# Mutating a minibinder against an RNA 2',3'-cyclic phosphodiesterase

Target, an RNA 2',3'-cyclic phosphodiesterase from Candidatus Verstraetearchaeota: MEVIRAFIAFEIDENIKNEIMKIENKIKENEIDVKLVERENLHITLKFLGNVEGRLLEKIFNMLDNIKEKKFEISIEDIGAFPNEKYMRVLWVGIKEGRENIIRIQKELDNKLLPLGFKKEEDFIPHITFGRIRSFKNKEKLMKIFEEYRGYFFGKCIIDRLVLKKSILTPHGPIYHNLKEVFFD

Starting minibinder, 71 residues: MKSEFEQLVELSKKMGEEPNNEEYKEEYIRLFRKYPDNFTEELIYKLFVIQGDEPGEDFPGDQFYIKLFEN

Folding the sequences together gives this model.
Amino acid sequence: MEVIRAFIAFEIDENIKNEIMKIENKIKENEIDVKLVERENLHITLKFLGNVEGRLLEKIFNMLDNIKEKKFEISIEDIGAFPNEKYMRVLWVGIKEGRENIIRIQKELDNKLLPLGFKKEEDFIPHITFGRIRSFKNKEKLMKIFEEYRGYFFGKCIIDRLVLKKSILTPHGPIYHNLKEVFFD
Amino acid sequence: MKSEFEQLVELSKKMGEEPNNEEYKEEYIRLFRKYPDNFTEELIYKLFVIQGDEPGEDFPGDQFYIKLFEN
Repeated sequence: MEVIRAFIAFEIDENIKNEIMKIENKIKENEIDVKLVERENLHITLKFLGNVEGRLLEKIFNMLDNIKEKKFEISIEDIGAFPNEKYMRVLWVGIKEGRENIIRIQKELDNKLLPLGFKKEEDFIPHITFGRIRSFKNKEKLMKIFEEYRGYFFGKCIIDRLVLKKSILTPHGPIYHNLKEVFFD
Repeated sequence: MKSEFEQLVELSKKMGEEPNNEEYKEEYIRLFRKYPDNFTEELIYKLFVIQGDEPGEDFPGDQFYIKLFEN
């Protein structure tokens, strides 16, 4: 019986990915030591499920079939880092309009996943990760890029579905496969 | 005798092996917070890389790093 590494996410539009790639290209050009997220892998994570075996996966599929949501618009704006800009590890772009809808849907997922053995997320922050810093080499150049993108408007997109993804870790980064899509009305 | 650094490396491996076991993540946070003055910026970034490489960079979740620096 196969065990898979899985997570639940929203997809984002190609135009948003194009805008984010501009930041990634500047990071490459400035030789900043960042493991960049591949263009095809850019997304909004709602819930990491970890290792899931086939029986549990089937229960997750059934739970997802019962989710009913309407399409909604989000705006992608601003740049940030976790934990903070002093110790930048995760580099992300933010969500402003529609943010509360994402949080509401994430809470619904937490409630439905709790009986399946998944701990709820604390203080969930919607975001799109585009890189993870590996050292402080050329970090001053990264700070200049951050100043350039403060308050930057990357665009808007329609969230029209929820996706369950399989993650395959490779030395060159993860490869994602969509296992199930739940379309919104 | 294992240093704080070596203990965190071991916890990163355990987190990768058992990504659904919240106890290892909680212990990592507790140990990191206990000795905040022992880690230079260089060592912190080494721990970030090891933590990402061992369990996989999409786990334990991007917001985990916020917990490391909370009071």

The target site spans strands and loops that mix aromatic residues (F82, Y87, F124, F136) with arginines (R5, R89, R132, R134). Binder helix 3 lies against target residues 87–89 and 133–136, and helix 4 meets target F82, V90, H127 and their neighbours. The loop joining these helices passes target R5 and R132, while an earlier binder loop reaches target L49–N51.

All changes in binding are estimated by a computational model from predicted structures, so neither structures nor outcomes are measured. Each mutant is built on and compared with the parent, the best design so far. Mutations are always in the binder.

## Helices 2 and 3 and their neighbours

F48L, in helix 3, scores far below the parent. Like the phenylalanine, the leucine rests against target R89 and hydrogen-bonds to it through the backbone. Elsewhere, the backbone of binder P55 loses its hydrogen bond to target R5, and binder Q63 loses its bond to the backbone of target D123. The local contacts do not explain so large a drop, though a flat ring may support the arginine better than a branched chain.

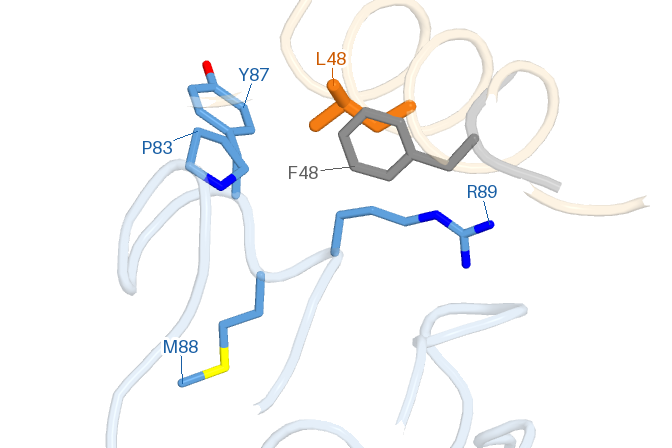
F48L beside target P83, Y87, M88 and R89, with the old side chain in gray, the new one in orange and target residues in blue. Dashes in these pictures mark polar contacts in a single prediction; the discussion ignores those that don't recur across predictions.

E22W, in helix 2, is predicted to be neutral, and the parent stays. Glutamate and tryptophan both lie against target K119, and the larger ring finds no additional partner. The bond from binder P55 to target R5 disappears here too, so its loss is unlikely to account for the F48L result.

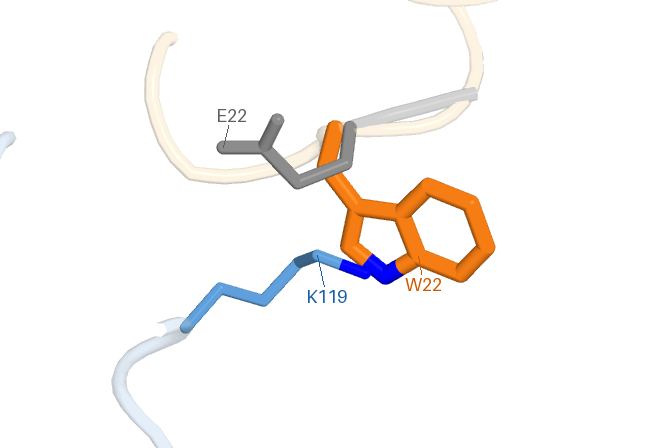
E22W next to target K119.

With P36G and P55E together, computed binding goes up, and this mutant becomes the parent. Position 36, in helix 2, has no stable contact with the target as either residue. In helix 3, E55 lies against target L169, whereas the proline made a backbone hydrogen bond to target R5. An acid may suit this basic site, or removing prolines may ease the backbone, but the two mutations' effects cannot be separated.

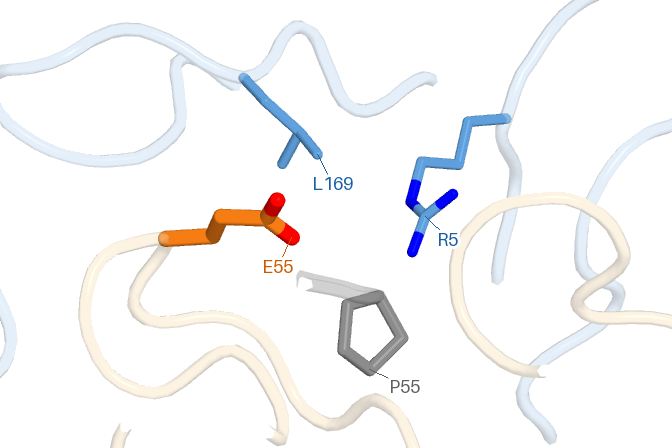
P55E with target R5 and L169, the old binder superimposed on the new pose.

The pair V49F and I66A is predicted to be deleterious. In helix 3, F49 keeps the valine's contact with target R134 and adds S135. In helix 4, A66 still touches target F82, but with much less hydrophobic surface. Binder Y45 also trades target R134 and S135 for Y87 and M88. Crowding by the new ring and thinner cover over F82 are both plausible causes.

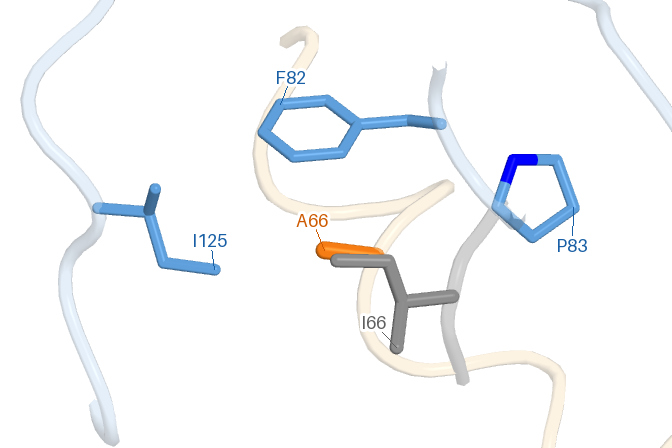
I66A with target F82, P83 and I125.

E41Q with E54D, both in helix 3, scores about level with the parent and is not kept. Q41 stays against target Y87 and F136 but gives up the glutamate's salt bridge to target K139. D54 only grazes target L169, where E54 had no lasting contact. The K139 bridge therefore looks dispensable, as exposed salt bridges often are.

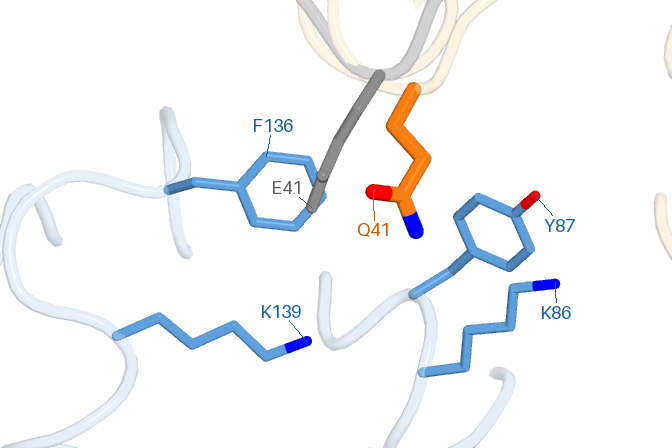
E41Q among target K86, Y87, F136 and K139.

Computed binding goes down sharply for E42Y with E55L. In the parent, binder E42 just brushes target F136 and binder E55 sits against target L169. The mutant cannot be placed reliably on the target, so there are no new contacts to interpret. Removing two acids may weaken attraction to a basic surface, but that is conjecture.

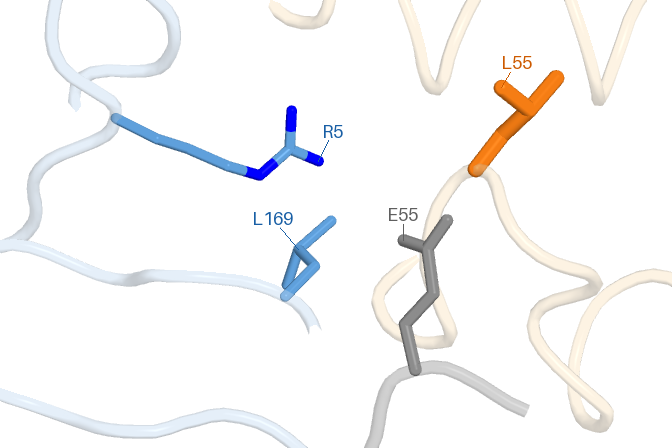
E55L near target R5 and L169, the mutant superimposed on the parent's pose.

## Contacts along the target's strands and flanking loops

D62I with F69R, both in helix 4, is predicted to be strongly deleterious. The parent's D62 hydrogen-bonds to target H127 and T129, pairs with R132 and nestles against F82 and V90. Its F69 covers target P83 and Y87. No dependable binding mode emerges for the mutant. Isoleucine cannot make the aspartate's polar bonds, and arginine brings charge to a largely nonpolar patch, so either could be responsible.

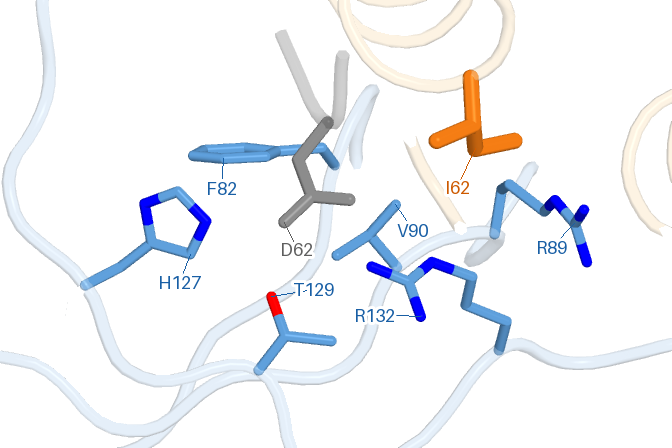
D62I, with the mutant placed on the parent's pose, among target F82, R89, V90, H127, T129 and R132.

The helix 3 mutant carrying Y45D and D53A scores below the parent. Y45 had spread across target I133 to F136 and hydrogen-bonded to the backbone of target M88, whereas D45 hardly reaches F136. A53 loses the salt bridge to target R134 and only skims R132. Binder E41, F48 and V49 shed contacts too, which suggests that the shorter side chains leave the helix less well seated.

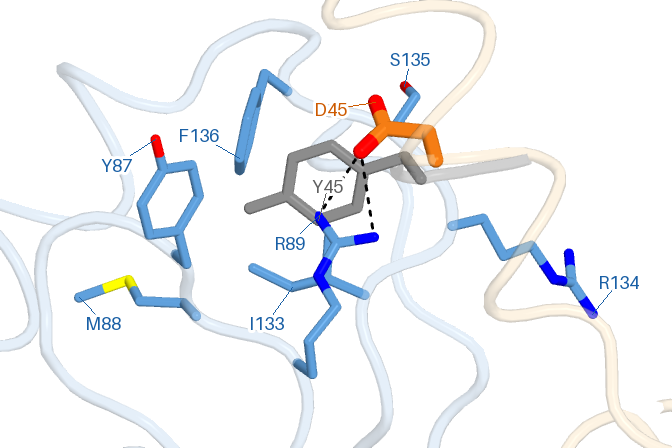
Y45D with target Y87–R89 and I133–F136.

Combining N20F and Y65E sends computed binding far down. In the early binder loop, N20 hydrogen-bonds to the backbone of target L49 and N51. F20 lies along target F48, L49 and G50 but has no side-chain amide to make those bonds. In helix 4, E65 still touches target P83 and R89 but loses V90, and it forms no salt bridge with the arginine. Lost hydrogen bonds and lost aromatic packing may both contribute.

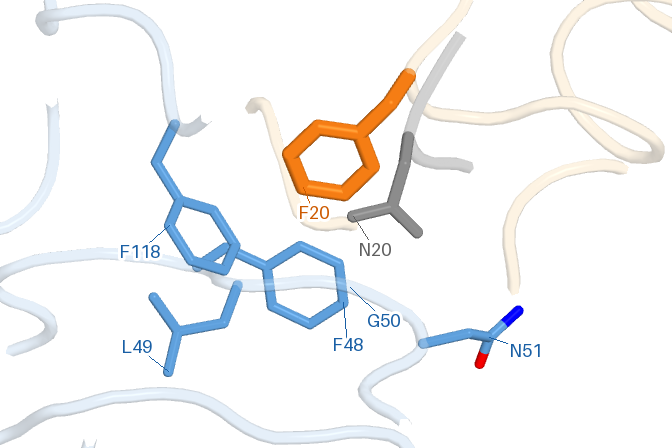
N20F beside target F48, L49, G50, N51 and F118.

V49N leaves computed binding essentially unchanged, so valine is retained. The asparagine stays against target R134 and adds hydrogen bonds to that residue's backbone and to target R89, while binder Y45 exchanges target F136 for M88. The new bonds may do little more than repay the cost of stripping water from the amide.

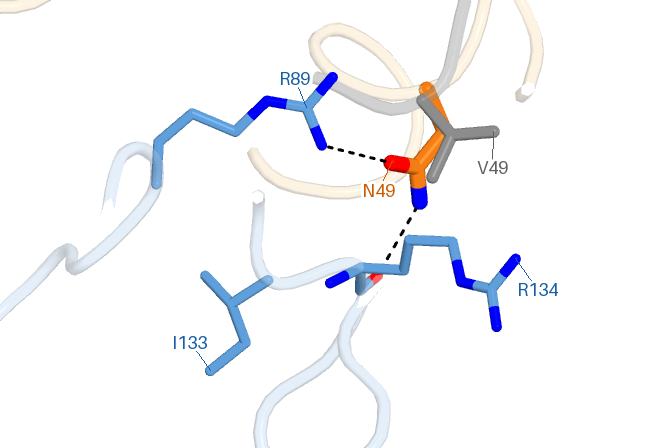
V49N with target R89, I133 and R134.

## The loop between helices 3 and 4

E57W is predicted to be beneficial, and it joins P36G and P55E in the new parent. The backbone at position 57 keeps its hydrogen bond to target R132, and the indole now reaches target K35 and the loop residues H172, G173 and P174. Binder D58 gains a salt bridge to target R5, although binder E55 leaves target L169.

As a single mutation, E57W accounts for the gain. The likely reason is that its broad ring covers surface that glutamate left unused, in contrast to the tryptophan at position 22, which met nothing new.

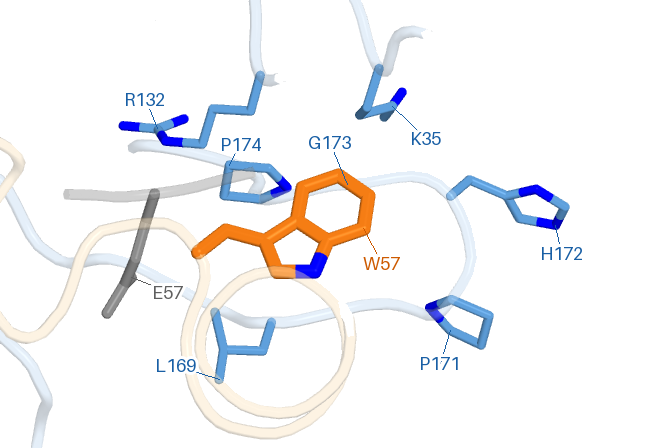
E57W with target K35, R132, L169 and P171–P174.

## The binding face of helices 3 and 4

F48L paired with Q63L scores below this parent. L48 moves from target R89 to P83 and Y87, losing its backbone hydrogen bond. L63 keeps the glutamine's contacts with target F82, F124 and I125 but cannot hydrogen-bond to the backbone of D123 and I125. Those bonds may matter, but F48L was already unfavourable alone in the starting design, so the share due to Q63L is unknown.

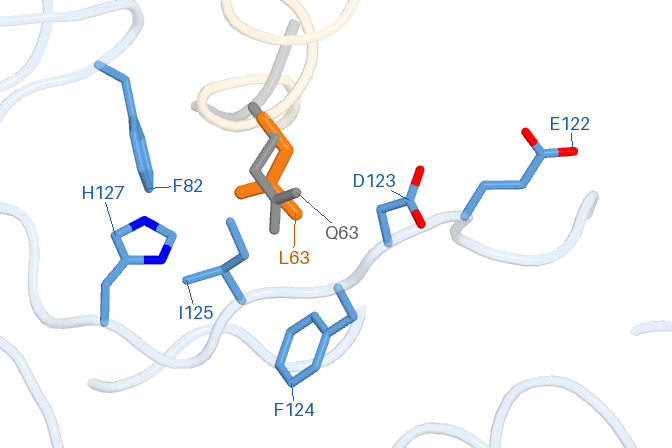
Q63L with target F82, E122–I125 and H127.

When F48L comes with I66L, computed binding also goes down. This time L48 holds its contact and backbone bond with target R89 while adding P83 and Y87, and L66 touches target P83 as well as F82. Binder E41 switches from target Y87 and F136 to a salt bridge with K86. Reaching more residues is evidently not enough, and the mutants containing F48L all point to a preference for phenylalanine at binder position 48.

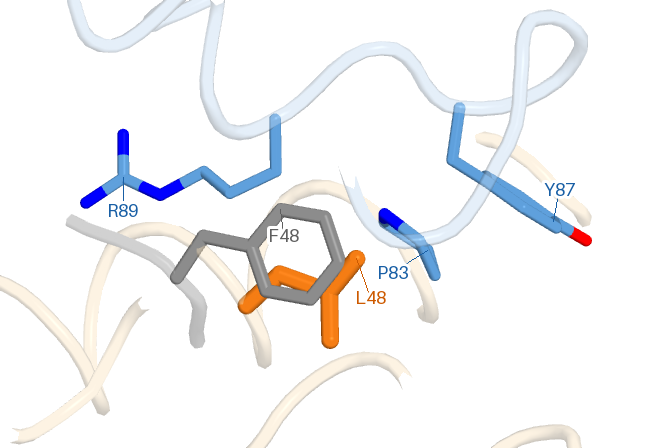
F48L with target P83, Y87 and R89.

Y45F together with Y65T is predicted to be highly deleterious. F45 still lies along target I133 to S135, but it lacks the hydroxyl and loses the hydrogen bond to the target M88 backbone. T65 touches only target P83, giving up the tyrosine's contacts with R89 and V90 and its hydrogen bond to R89. The binder shifts on the target, and its N20 loses the bond to target L49. One or both tyrosines probably help set its position.

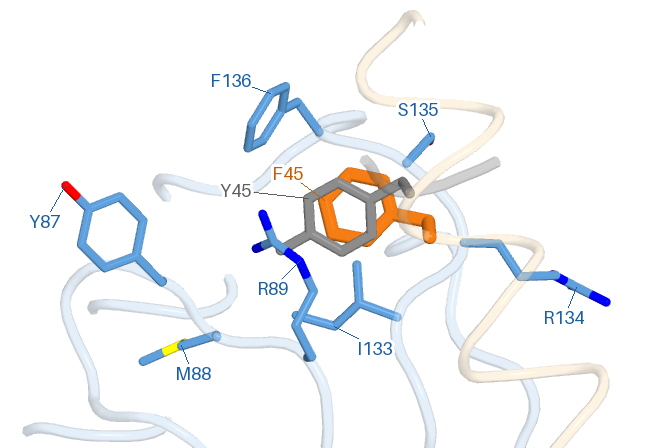
Y45F among target Y87–R89 and I133–F136.

The mutant with E42V and I44M, both in helix 3, scores far below the parent. E42 had only a glancing contact with target F136, and I44 rested on target Y87. Neither replacement holds a contact, the binder settles differently, and its D53 loses a salt bridge to target R89. Isoleucine may help seat the helix. Both mutants that replace E42 fare very poorly, so that acid may also matter, although it is never changed alone.

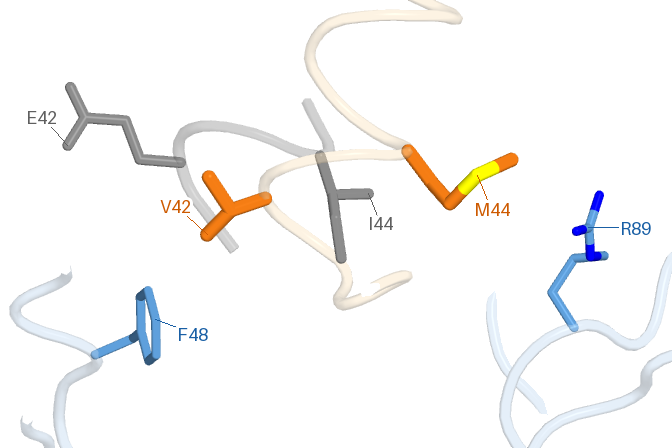
I44M and E42V with target F48 and R89, the old binder superimposed on the new pose.

Computed binding drops steeply with D53E and Q63E. D53 forms salt bridges with target R89 and R134, yet E53, with the same charge and one more methylene, has no consistent partner. E63 keeps the hydrogen bond to the target I125 backbone but loses the one to D123, along with the contact with F82. The likely explanations are that length matters at position 53 and that a carboxylate at 63 cannot donate a hydrogen bond as the amide does.

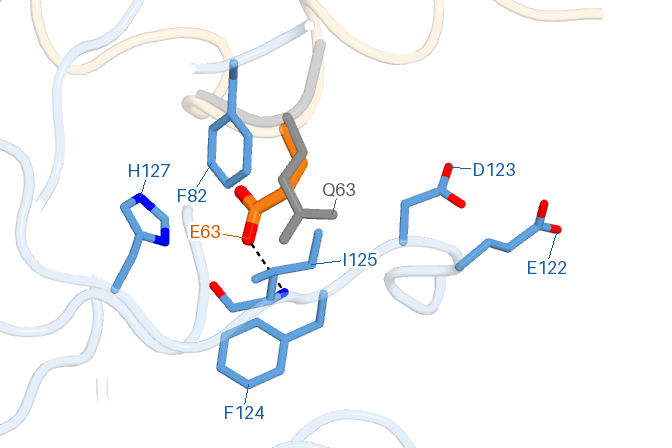
Q63E beside target F82, E122–I125 and H127.

D58N with Y65F is predicted to be deleterious. In the binder loop, N58 hydrogen-bonds to target Y176 in place of the aspartate's salt bridge to R5 and hydrogen bond to S167. F65 remains against target R89 and V90 but loses P83 and the hydrogen bond to R89. Each mutation roughly preserves shape while removing a polar link to an arginine, and either loss could explain the decline.

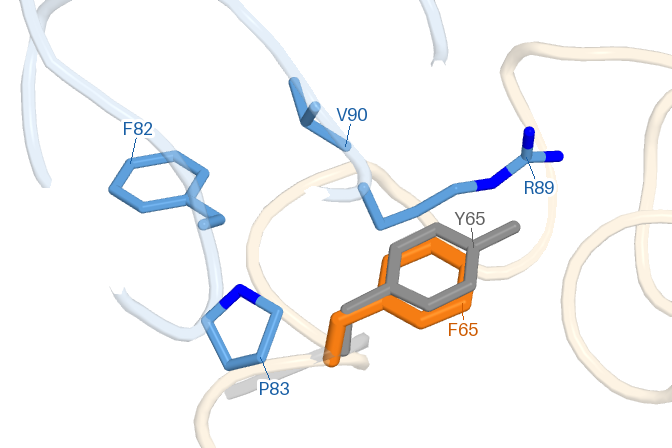
Y65F with target F82, P83, R89 and V90.

## The whole interface

The best design carries P36G, P55E and E57W. It scores above the starting binder, and its interface is predicted with confidence.

Final sequence: MKSEFEQLVELSKKMGEEPNNEEYKEEYIRLFRKYGDNFTEELIYKLFVIQGDEEGWDFPGDQFYIKLFEN

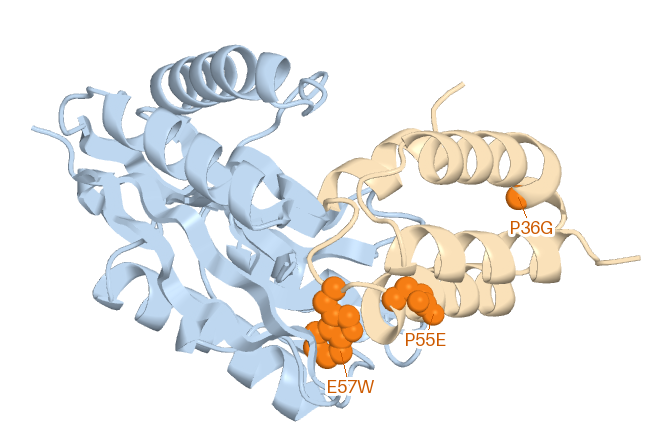
The final complex, with the target in pale blue, the binder in pale orange and the side chains that differ from the start as orange spheres.

Against this target, the predictions favor a binder that pairs well-placed acids with the arginines and covers the surrounding surface with aromatic rings. The favored acids are aspartates: binder D53 for target R89 and R134, D58 for target R5, and D62 for target R132, H127 and T129. The rings are binder F48 and Y65 at target R89, Y45 between target M88 and I133–S135, and F69 over target P83 and Y87. The amides of binder N20 and Q63 bond to target backbone, while binder I44 and I66 cover target Y87 and F82, respectively.

The clearest predicted preferences, each isolated by a single mutation, are tryptophan over glutamate at binder position 57, facing target H172–P174, and phenylalanine over leucine at 48. Support for the others, and for G36 with E55, comes from paired mutations. Binder positions 22, 41 and 54 tolerate the changes tried, as does 49 with asparagine, but none of these brings a gain.

The predictions argue against shrinking the interface aromatics, replacing hydrogen-bonding side chains with hydrophobic ones, or assuming that a close substitute such as glutamate for aspartate is safe. Added bulk is best supported where it reaches uncovered target surface and leaves the existing hydrogen bonds in place.